# Mutating a nanobody against archaeal ATP synthase subunit alpha

Target, ATP synthase subunit alpha from Archaea: MSAEIFKVAGPVVVATGMDAQMYDVVYVGKEELMGEVIQIEGEKSYIQVYEDTTGVKPGEPVKKHRTTTIRRTRSGPTRLDL

Starting nanobody, numbered sequentially along the chain: QGQLVESGGGLVQPGGSLRLSCADAGDAFSRSIMAWYRQAPGKERELVARIFRAGVPDYADFVKGRFTISRDNAKSTLYLQMNSLKPEDTAMYYCARRLPLEIDKIYWGQGTRVTVSA

Co-folded model of the target and the binder:
Amino acid sequence: MSAEIFKVAGPVVVATGMDAQMYDVVYVGKEELMGEVIQIEGEKSYIQVYEDTTGVKPGEPVKKHRTTTIRRTRSGPTRLDL
Amino acid sequence: QGQLVESGGGLVQPGGSLRLSCADAGDAFSRSIMAWYRQAPGKERELVARIFRAGVPDYADFVKGRFTISRDNAKSTLYLQMNSLKPEDTAMYYCARRLPLEIDKIYWGQGTRVTVSA
Repeated sequence: MSAEIFKVAGPVVVATGMDAQMYDVVYVGKEELMGEVIQIEGEKSYIQVYEDTTGVKPGEPVKKHRTTTIRRTRSGPTRLDL
Repeated sequence: QGQLVESGGGLVQPGGSLRLSCADAGDAFSRSIMAWYRQAPGKERELVARIFRAGVPDYADFVKGRFTISRDNAKSTLYLQMNSLKPEDTAMYYCARRLPLEIDKIYWGQGTRVTVSA
């Protein structure tokens, strides 16, 4: 399931198909506008976008910000110790 | 408006370094996206870098790896490490705070001056 825009309501974009956590940084639409997840309800993620959303439409992609480098072992190895 | 206080500006030679700090006396720092903007004489204020609540930075293209933004939520302090400074970096540097739920409000500091000159 690919993440995509379900609805645009001013600076807030609702996405579906994104396995998100609160405050995840996301890139919205074809222009990859930066935003943050501010609320999650079921399959819907509510994203506050910090750039002008003019022209952003339902069906455009949403991508989570990903750390592209080394896995961190700081202060949280407990999950990895399972 | 008087709750964001920048410091660390000054006069530096090309190639030099400065570390800017911004102390937020309010109670909203950890809930905010923090940013550095700059404004050179005769130019519009422009984003230098911003850092989201999750600690993800975003830099203007002109930074090209020379600056590093960071935040310390425990001290309510925002930082900008500026390396390899160039004359074109000469500007007033402003701390900015933006709350997600107050979309149209950007709270600005007073600014700290950076001059890069031989």

All structures and binding effects here are computed predictions, not measurements.

## 1. What does Asp58Glu in the binder's CDR2 do to binding?

The candidate is predicted to bind more weakly than the starting design, which remains the incumbent. Binder Asp58 rests against target Met34. Glutamate keeps the charge but adds a methylene, so the extra length may fit poorly. The candidate cannot be placed reliably on the target, leaving its contacts unknown.

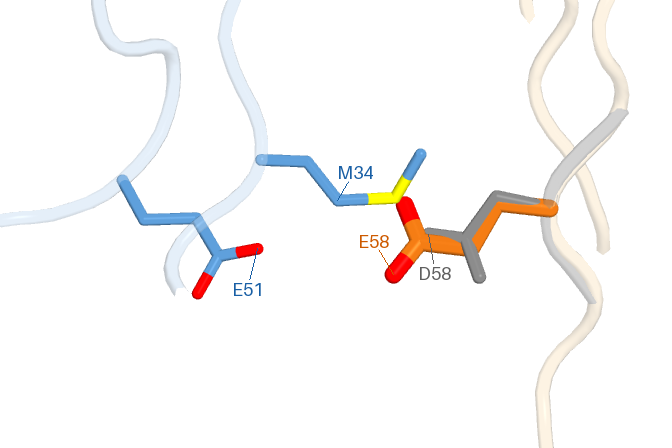
Asp58Glu overlaid on the incumbent's pose near target Met34 and Glu51, with the old side chain gray, the new one orange and target residues blue. Here and below, any dashes link polar atoms that lie close in one sampled model; the text follows the consensus of the predictions, so the two can differ.

## 2. How do Phe52Ser and Val56Ile in CDR2 fare together?

The pair is computed to be unfavorable and is dropped. Binder Phe52 lies across target Val25, Met34, Glu36 and Tyr50, while binder Val56 meets target Val25 and His65. Serine would give up that broad aromatic surface, and isoleucine would add bulk beside it. The new binding geometry is uncertain, and either mutation could be responsible.

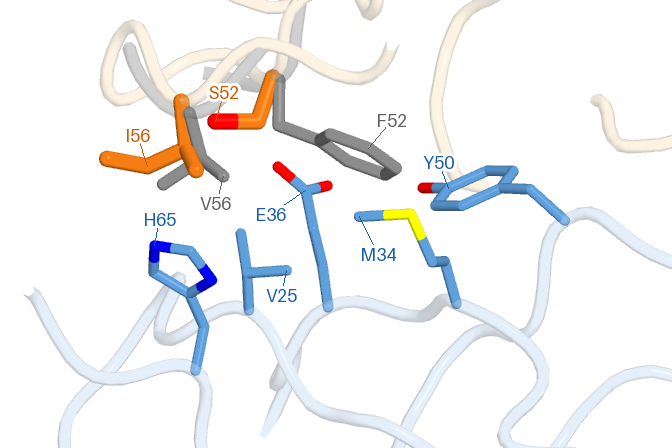
Phe52Ser and Val56Ile overlaid on the incumbent's pose, with target Val25, Met34, Glu36, Tyr50 and His65.

## 3. What follows from Met34Leu in the binder's CDR1?

Predicted binding is essentially unchanged, so the incumbent stays. Neither methionine nor leucine at binder position 34 makes a lasting contact with the target, which may explain why this hydrophobic exchange is tolerated. The neighboring binder Ile33 loses its contact with target Glu36 at no apparent cost.

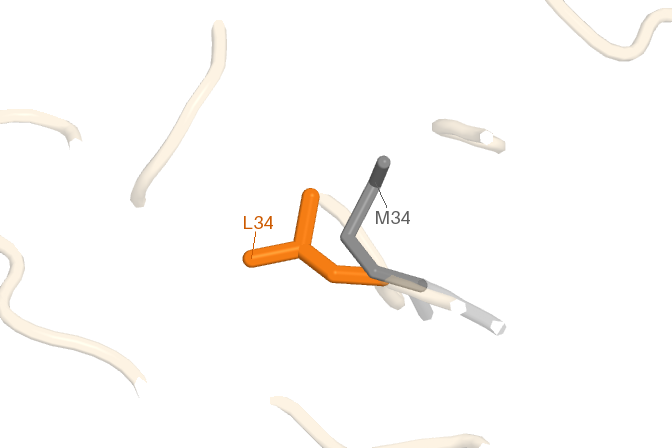
Met34Leu in the binder, with no target residue near enough to draw.

## 4. What if Arg53Val in CDR2 is combined with Ile103Leu in CDR3?

Weaker binding is predicted, and neither mutation is kept. Binder Arg53 leans on target Tyr23 and forms both a salt bridge and a backbone hydrogen bond with target Glu36. Valine cannot supply the salt bridge, a plausible cost. Leucine might also disturb the contact between binder Ile103 and target Gln48, but the candidate yields no dependable structure to check.

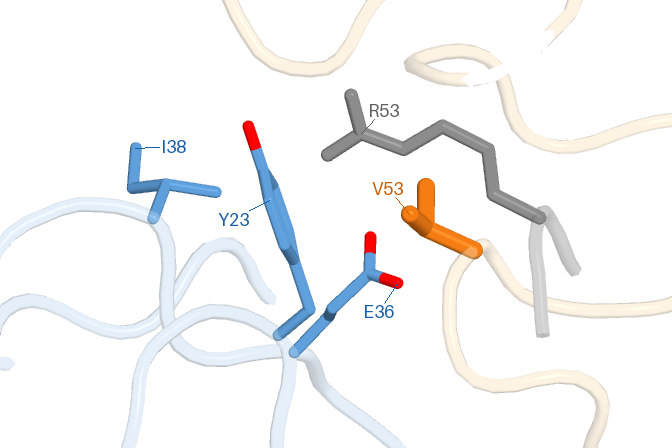
Arg53Val with target Tyr23, Glu36 and Ile38.

## 5. How does the binder respond to Ile33Thr in CDR1 with Arg98Gln in CDR3?

Computed binding stays about level, and the incumbent is retained. Binder Ile33 contacts target Glu36 and Tyr50, and binder Arg98 lies against the same tyrosine. Both replacements are smaller, polar and uncharged. The candidate's placement is uncertain, so contacts cannot explain why they are tolerated.

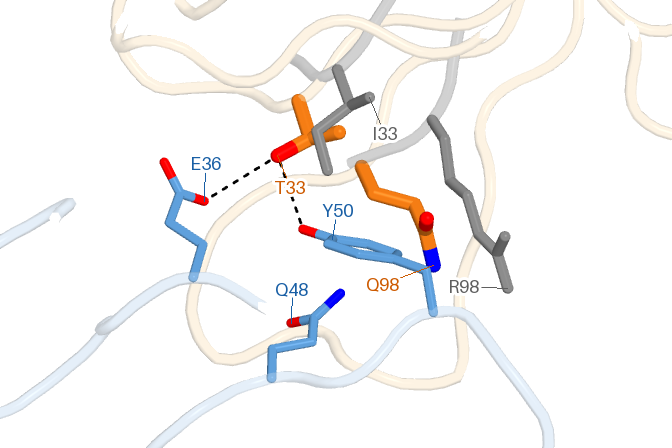
Ile33Thr and Arg98Gln with target Glu36, Gln48 and Tyr50.

## 6. What is the effect of Phe52Val with Arg98Val?

This candidate is predicted to bind more weakly and is set aside. Binder Phe52 and Arg98 both meet target Tyr50, with the phenylalanine also covering target Val25, Met34 and Glu36. Valine is hydrophobic but may be too short to replace either side chain. No reliable complex emerges, and the two effects cannot be separated.

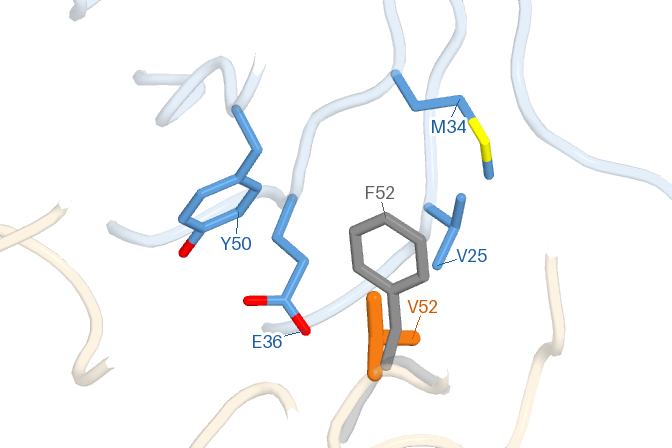
Phe52Val superimposed on the incumbent's pose, with target Val25, Met34, Glu36 and Tyr50.

## 7. What happens with Ile33Trp in CDR1 and Arg50Trp in CDR2?

The combination is computed to be unfavorable, leaving the incumbent in place. Binder Arg50 forms a salt bridge with target Glu51, which neutral tryptophan cannot reproduce. At binder position 33, a bulky indole might crowd target Glu36 and Tyr50. Both explanations are inferences, since the new arrangement is unresolved.

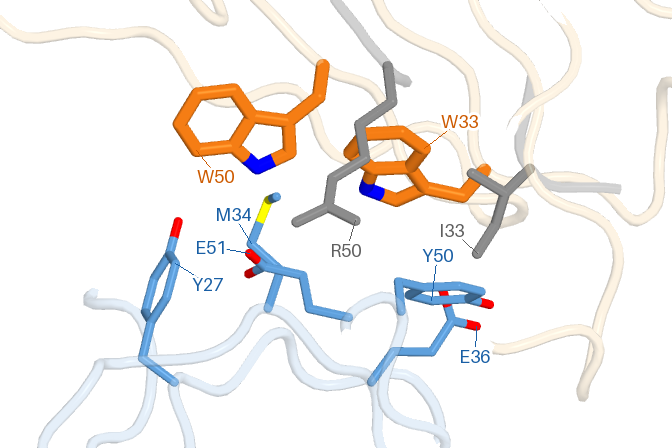
Ile33Trp and Arg50Trp with target Tyr27, Met34, Glu36, Tyr50 and Glu51.

## 8. How do Ala54Tyr and Val56Phe in CDR2 affect binding?

The candidate is predicted to bind more weakly, so both are discarded. Binder Ala54 only grazes target Tyr23, while binder Val56 sits against target Val25 and His65. Aromatic rings at both positions may need more room than this surface offers, though the modelled complex is too uncertain to show a clash.

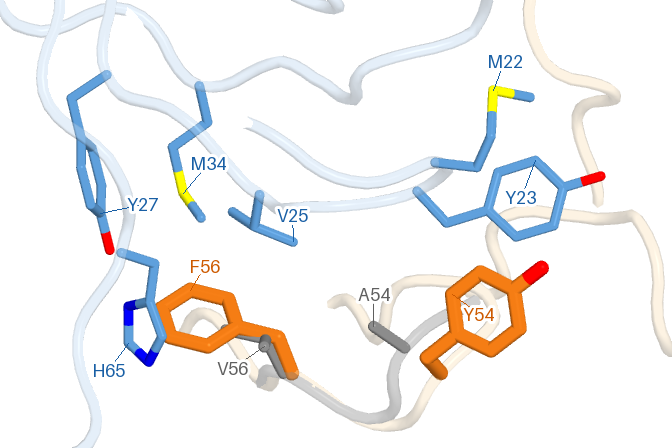
Ala54Tyr and Val56Phe overlaid on the incumbent's pose, with target Met22, Tyr23, Val25, Tyr27, Met34 and His65.

## 9. What does Ile103Val do in CDR3?

The mutation is computed to be roughly neutral and is not adopted. Binder Ile103 rests on target Gln48, whereas valine, one carbon smaller, just brushes target Pro11 and Gln48. In this setting, the lighter contact seems to cost little.

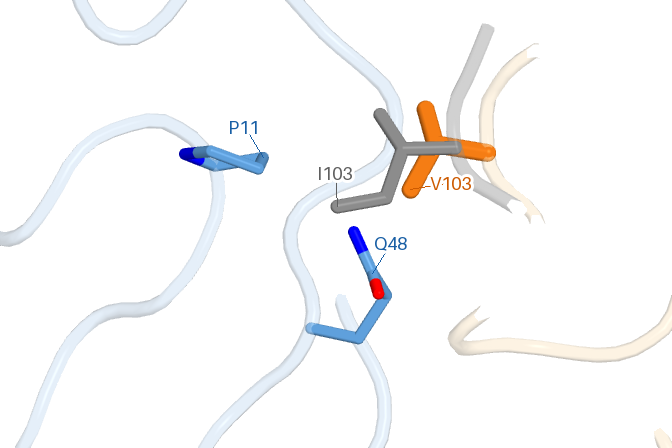
Ile103Val with target Pro11 and Gln48.

## 10. How does Arg50His fare alongside Arg98Val?

Together they are computed to be unfavorable, and the incumbent stands. Histidine is shorter than arginine and mostly neutral, so the salt bridge from binder position 50 to target Glu51 is probably lost. Valine at binder position 98 may also fall short of target Tyr50. The candidate has no trustworthy geometry, and neither mutation can be singled out.

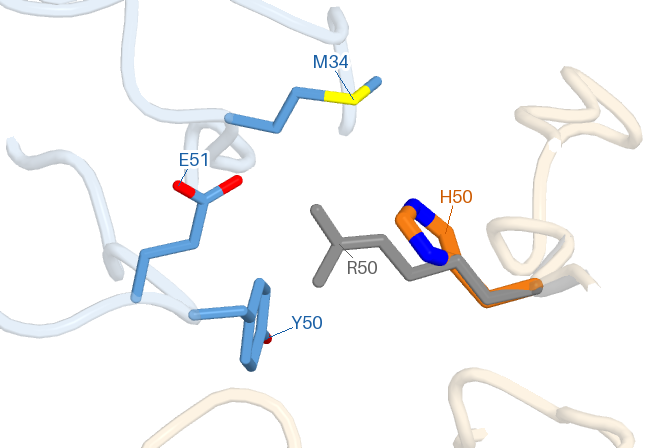
Arg50His superimposed on the incumbent's pose, with target Met34, Tyr50 and Glu51.

## 11. What comes of Ala28Leu and Ile33Leu in CDR1?

The candidate is predicted to bind much more tightly and becomes the incumbent, carrying both mutations forward. Binder position 28 has no persistent target contact before or after. Binder Leu33 keeps the contact with target Tyr50 but gives up the one with Glu36. Elsewhere, binder Phe52 gains contact with target Gly35, and binder Arg53 loses its backbone hydrogen bond to target Glu36 while keeping the salt bridge.

Leucine branches farther from the backbone than isoleucine, which may let the neighboring residues settle better. Still, these modest shifts do not fully explain so large a gain, and the credit belongs to the pair.

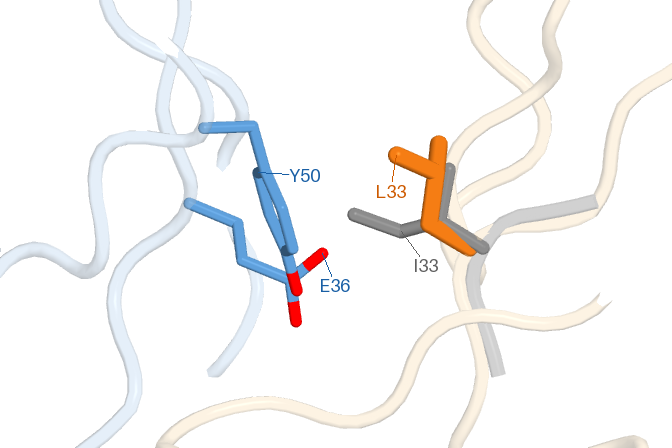
Ile33Leu with target Glu36 and Tyr50.

## 12. How does Leu33Arg compare with the new incumbent?

Much weaker binding is predicted, so leucine stays. Binder Leu33 offers a compact nonpolar surface to the ring of target Tyr50. Arginine is longer and charged, and may be hard to accommodate there. Its own contacts cannot be established, but this single mutation shows how sensitive the prediction is to position 33.

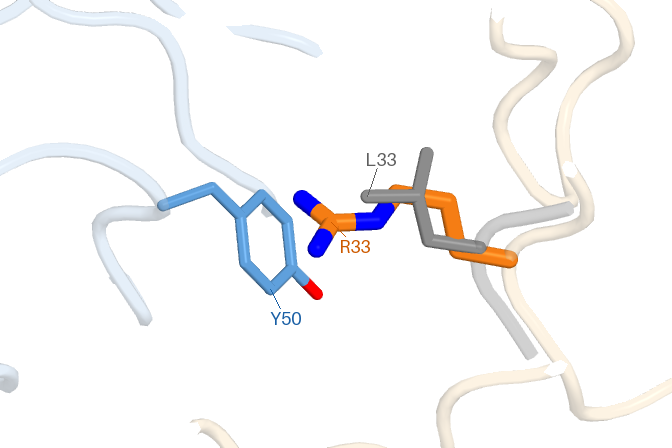
Leu33Arg with target Tyr50.

## 13. What does Ala54Tyr do on its own?

It is computed to be unfavorable and is not kept. Binder Ala54 lightly touches target Tyr23 and Val25. Tyrosine makes fuller contact with Tyr23, and binder Arg50 gains close contact with target Glu51. These additions do not explain the loss. The large ring may carry a cost in strain or desolvation, which would also fit candidate 8.

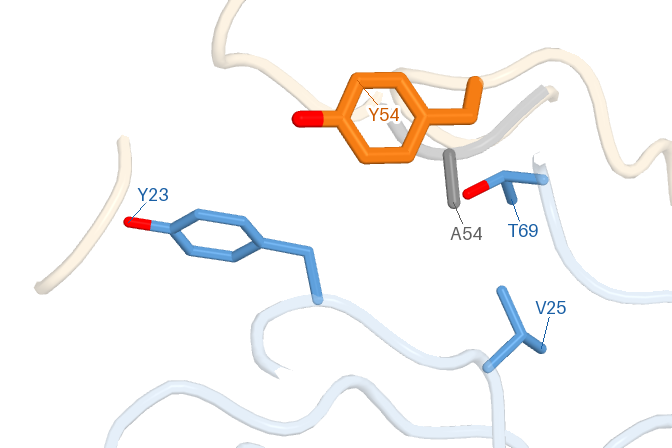
Ala54Tyr with target Tyr23, Val25 and Thr69.

## 14. What results from pairing Leu33Thr with Ile103Leu?

This candidate is predicted to bind far more weakly and is dropped. In the incumbent, binder Leu33 meets target Tyr50, and binder Ile103 now lies against target Pro11, Gln48 and Tyr50. Both mutations could therefore disturb the fit around that tyrosine, although no reliable structure confirms it. Threonine was tolerated in candidate 5, but there it replaced isoleucine in a different background.

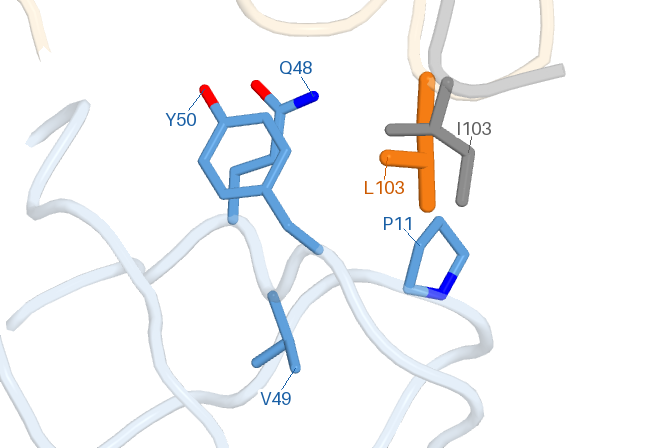
Ile103Leu with target Pro11, Gln48, Val49 and Tyr50.

## 15. What is the effect of Arg53Asn in CDR2?

The mutation is computed to be strongly unfavorable, and arginine is retained. Binder Arg53 lies along target Tyr23 and pairs its charge with target Glu36. Asparagine can form hydrogen bonds but lacks the reach and the charge. Its placement is unresolved, yet a need for a long, positive side chain would fit both this result and the valine in candidate 4.

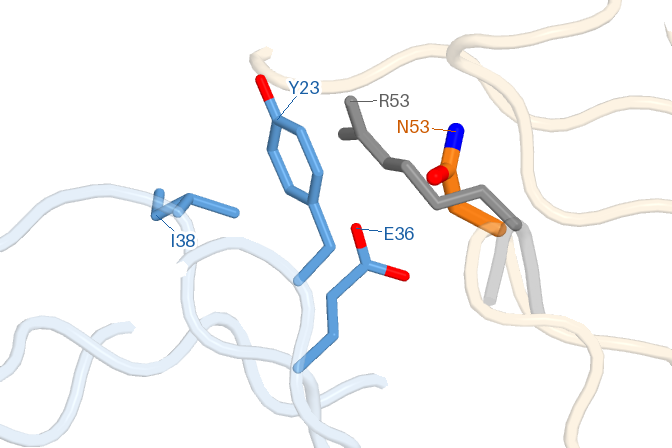
Arg53Asn overlaid on the incumbent's pose, with target Tyr23, Glu36 and Ile38.

## 16. How do Phe52Trp in CDR2 and Leu99Trp in CDR3 fare?

The binder is predicted to bind much more weakly, so neither is carried forward. Binder Phe52 fits against target Val25, Met34, Gly35, Glu36 and Tyr50, whereas binder Leu99 only skims Tyr50. Tryptophan may be too large at either site, but the new contacts are unknown. Smaller and larger replacements for Phe52 have now accompanied predicted losses, suggesting a close shape match, although each came with another mutation.

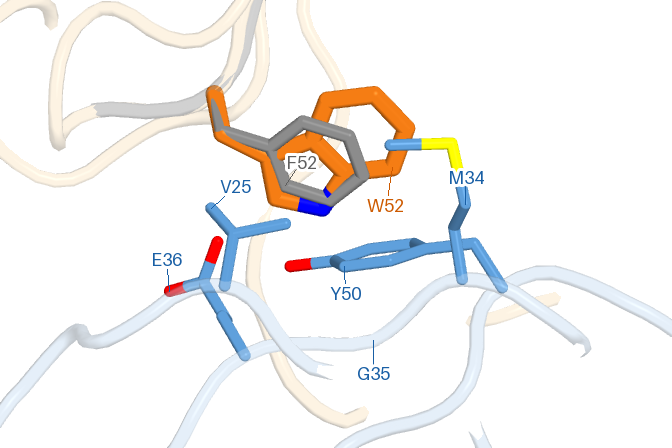
Phe52Trp superimposed on the incumbent's pose, with target Val25, Met34, Gly35, Glu36 and Tyr50.

## 17. What does Ile103Val do in a binder carrying Leu28 and Leu33?

Here the candidate is predicted to bind more tightly, and it becomes the incumbent. Binder Val103 meets target Pro11, Gln48 and Tyr50, just as isoleucine did, so the contacts alone do not explain the gain. Perhaps the smaller side chain fits the same site with less strain. The mutation was neutral in candidate 9, where valine made only glancing contact, so its predicted value depends on the rest of the binder.

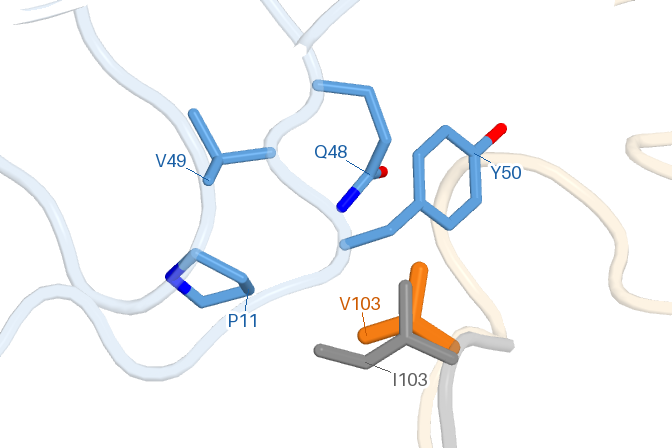
Ile103Val with target Pro11, Gln48, Val49 and Tyr50.

## 18. How does Leu101Val in CDR3 affect binding?

It is computed to be unfavorable, and the incumbent holds. Binder Leu101 reaches target Ile38 and makes a backbone hydrogen bond to target Gln48. Valine loses both interactions and keeps only a faint touch on Gln48. Its shorter side chain probably cannot reach Ile38, and its branching near the backbone may shift the loop.

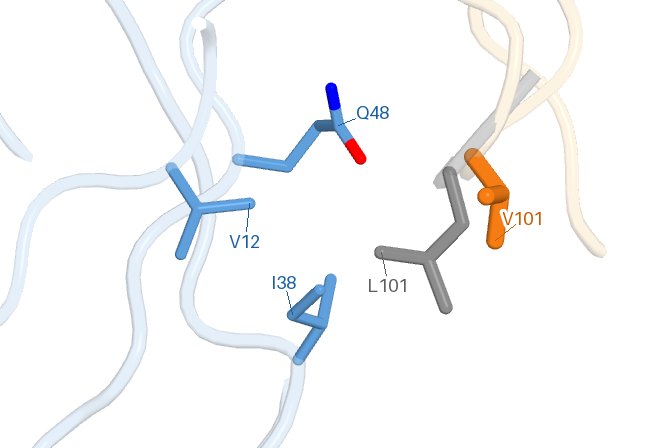
Leu101Val with target Val12, Ile38 and Gln48.

## The best design and what the target favors

Candidate 17 is the best overall, carrying Ala28Leu, Ile33Leu and Ile103Val. It is predicted to bind much more tightly than the starting nanobody, with moderate confidence in the modelled interface.

Its sequence: QGQLVESGGGLVQPGGSLRLSCADAGDLFSRSLMAWYRQAPGKERELVARIFRAGVPDYADFVKGRFTISRDNAKSTLYLQMNSLKPEDTAMYYCARRLPLEVDKIYWGQGTRVTVSA

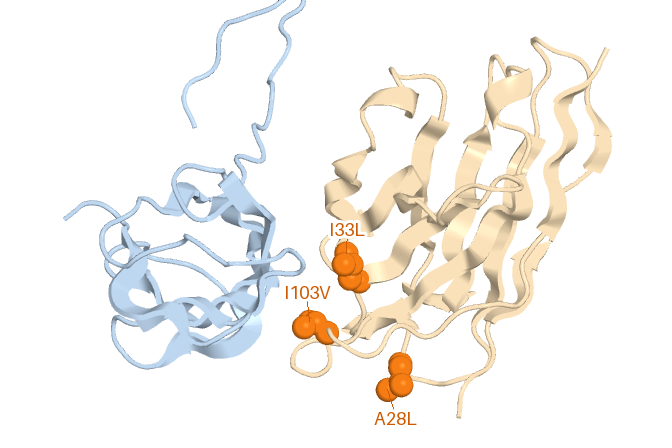
The whole final complex, with the target pale blue, the binder pale orange and the side chains that differ from the start as orange spheres.

The predictions favor a close, largely nonpolar fit around target Tyr50. On the binder, that means leucine at 33 (introduced together with Leu28), phenylalanine at 52 extending over target Val25 and Met34, and, in this background, valine at 103. Binder Arg98 also lies against target Tyr50 and hydrogen-bonds to its backbone, though the neutral result in candidate 5 leaves the need for arginine open.

Around this center, the predictions favor long, positive side chains facing the target's glutamates: binder Arg53 for Glu36 and, on less direct evidence, binder Arg50 for Glu51. Binder Leu101 is preferred for reaching target Ile38, alongside binder Pro100, while keeping its backbone hydrogen bond to target Gln48. The binder's compact Ala54, Val56 and Asp58 suit CDR2, even though Asp58 sits near the like charge of target Glu51.

The predictions argue against arginine at binder position 33, shortening Arg53 or Leu101, lengthening Asp58 and adding aromatic bulk. Every candidate that introduced a large ring is predicted to bind more weakly, even when it gained contacts.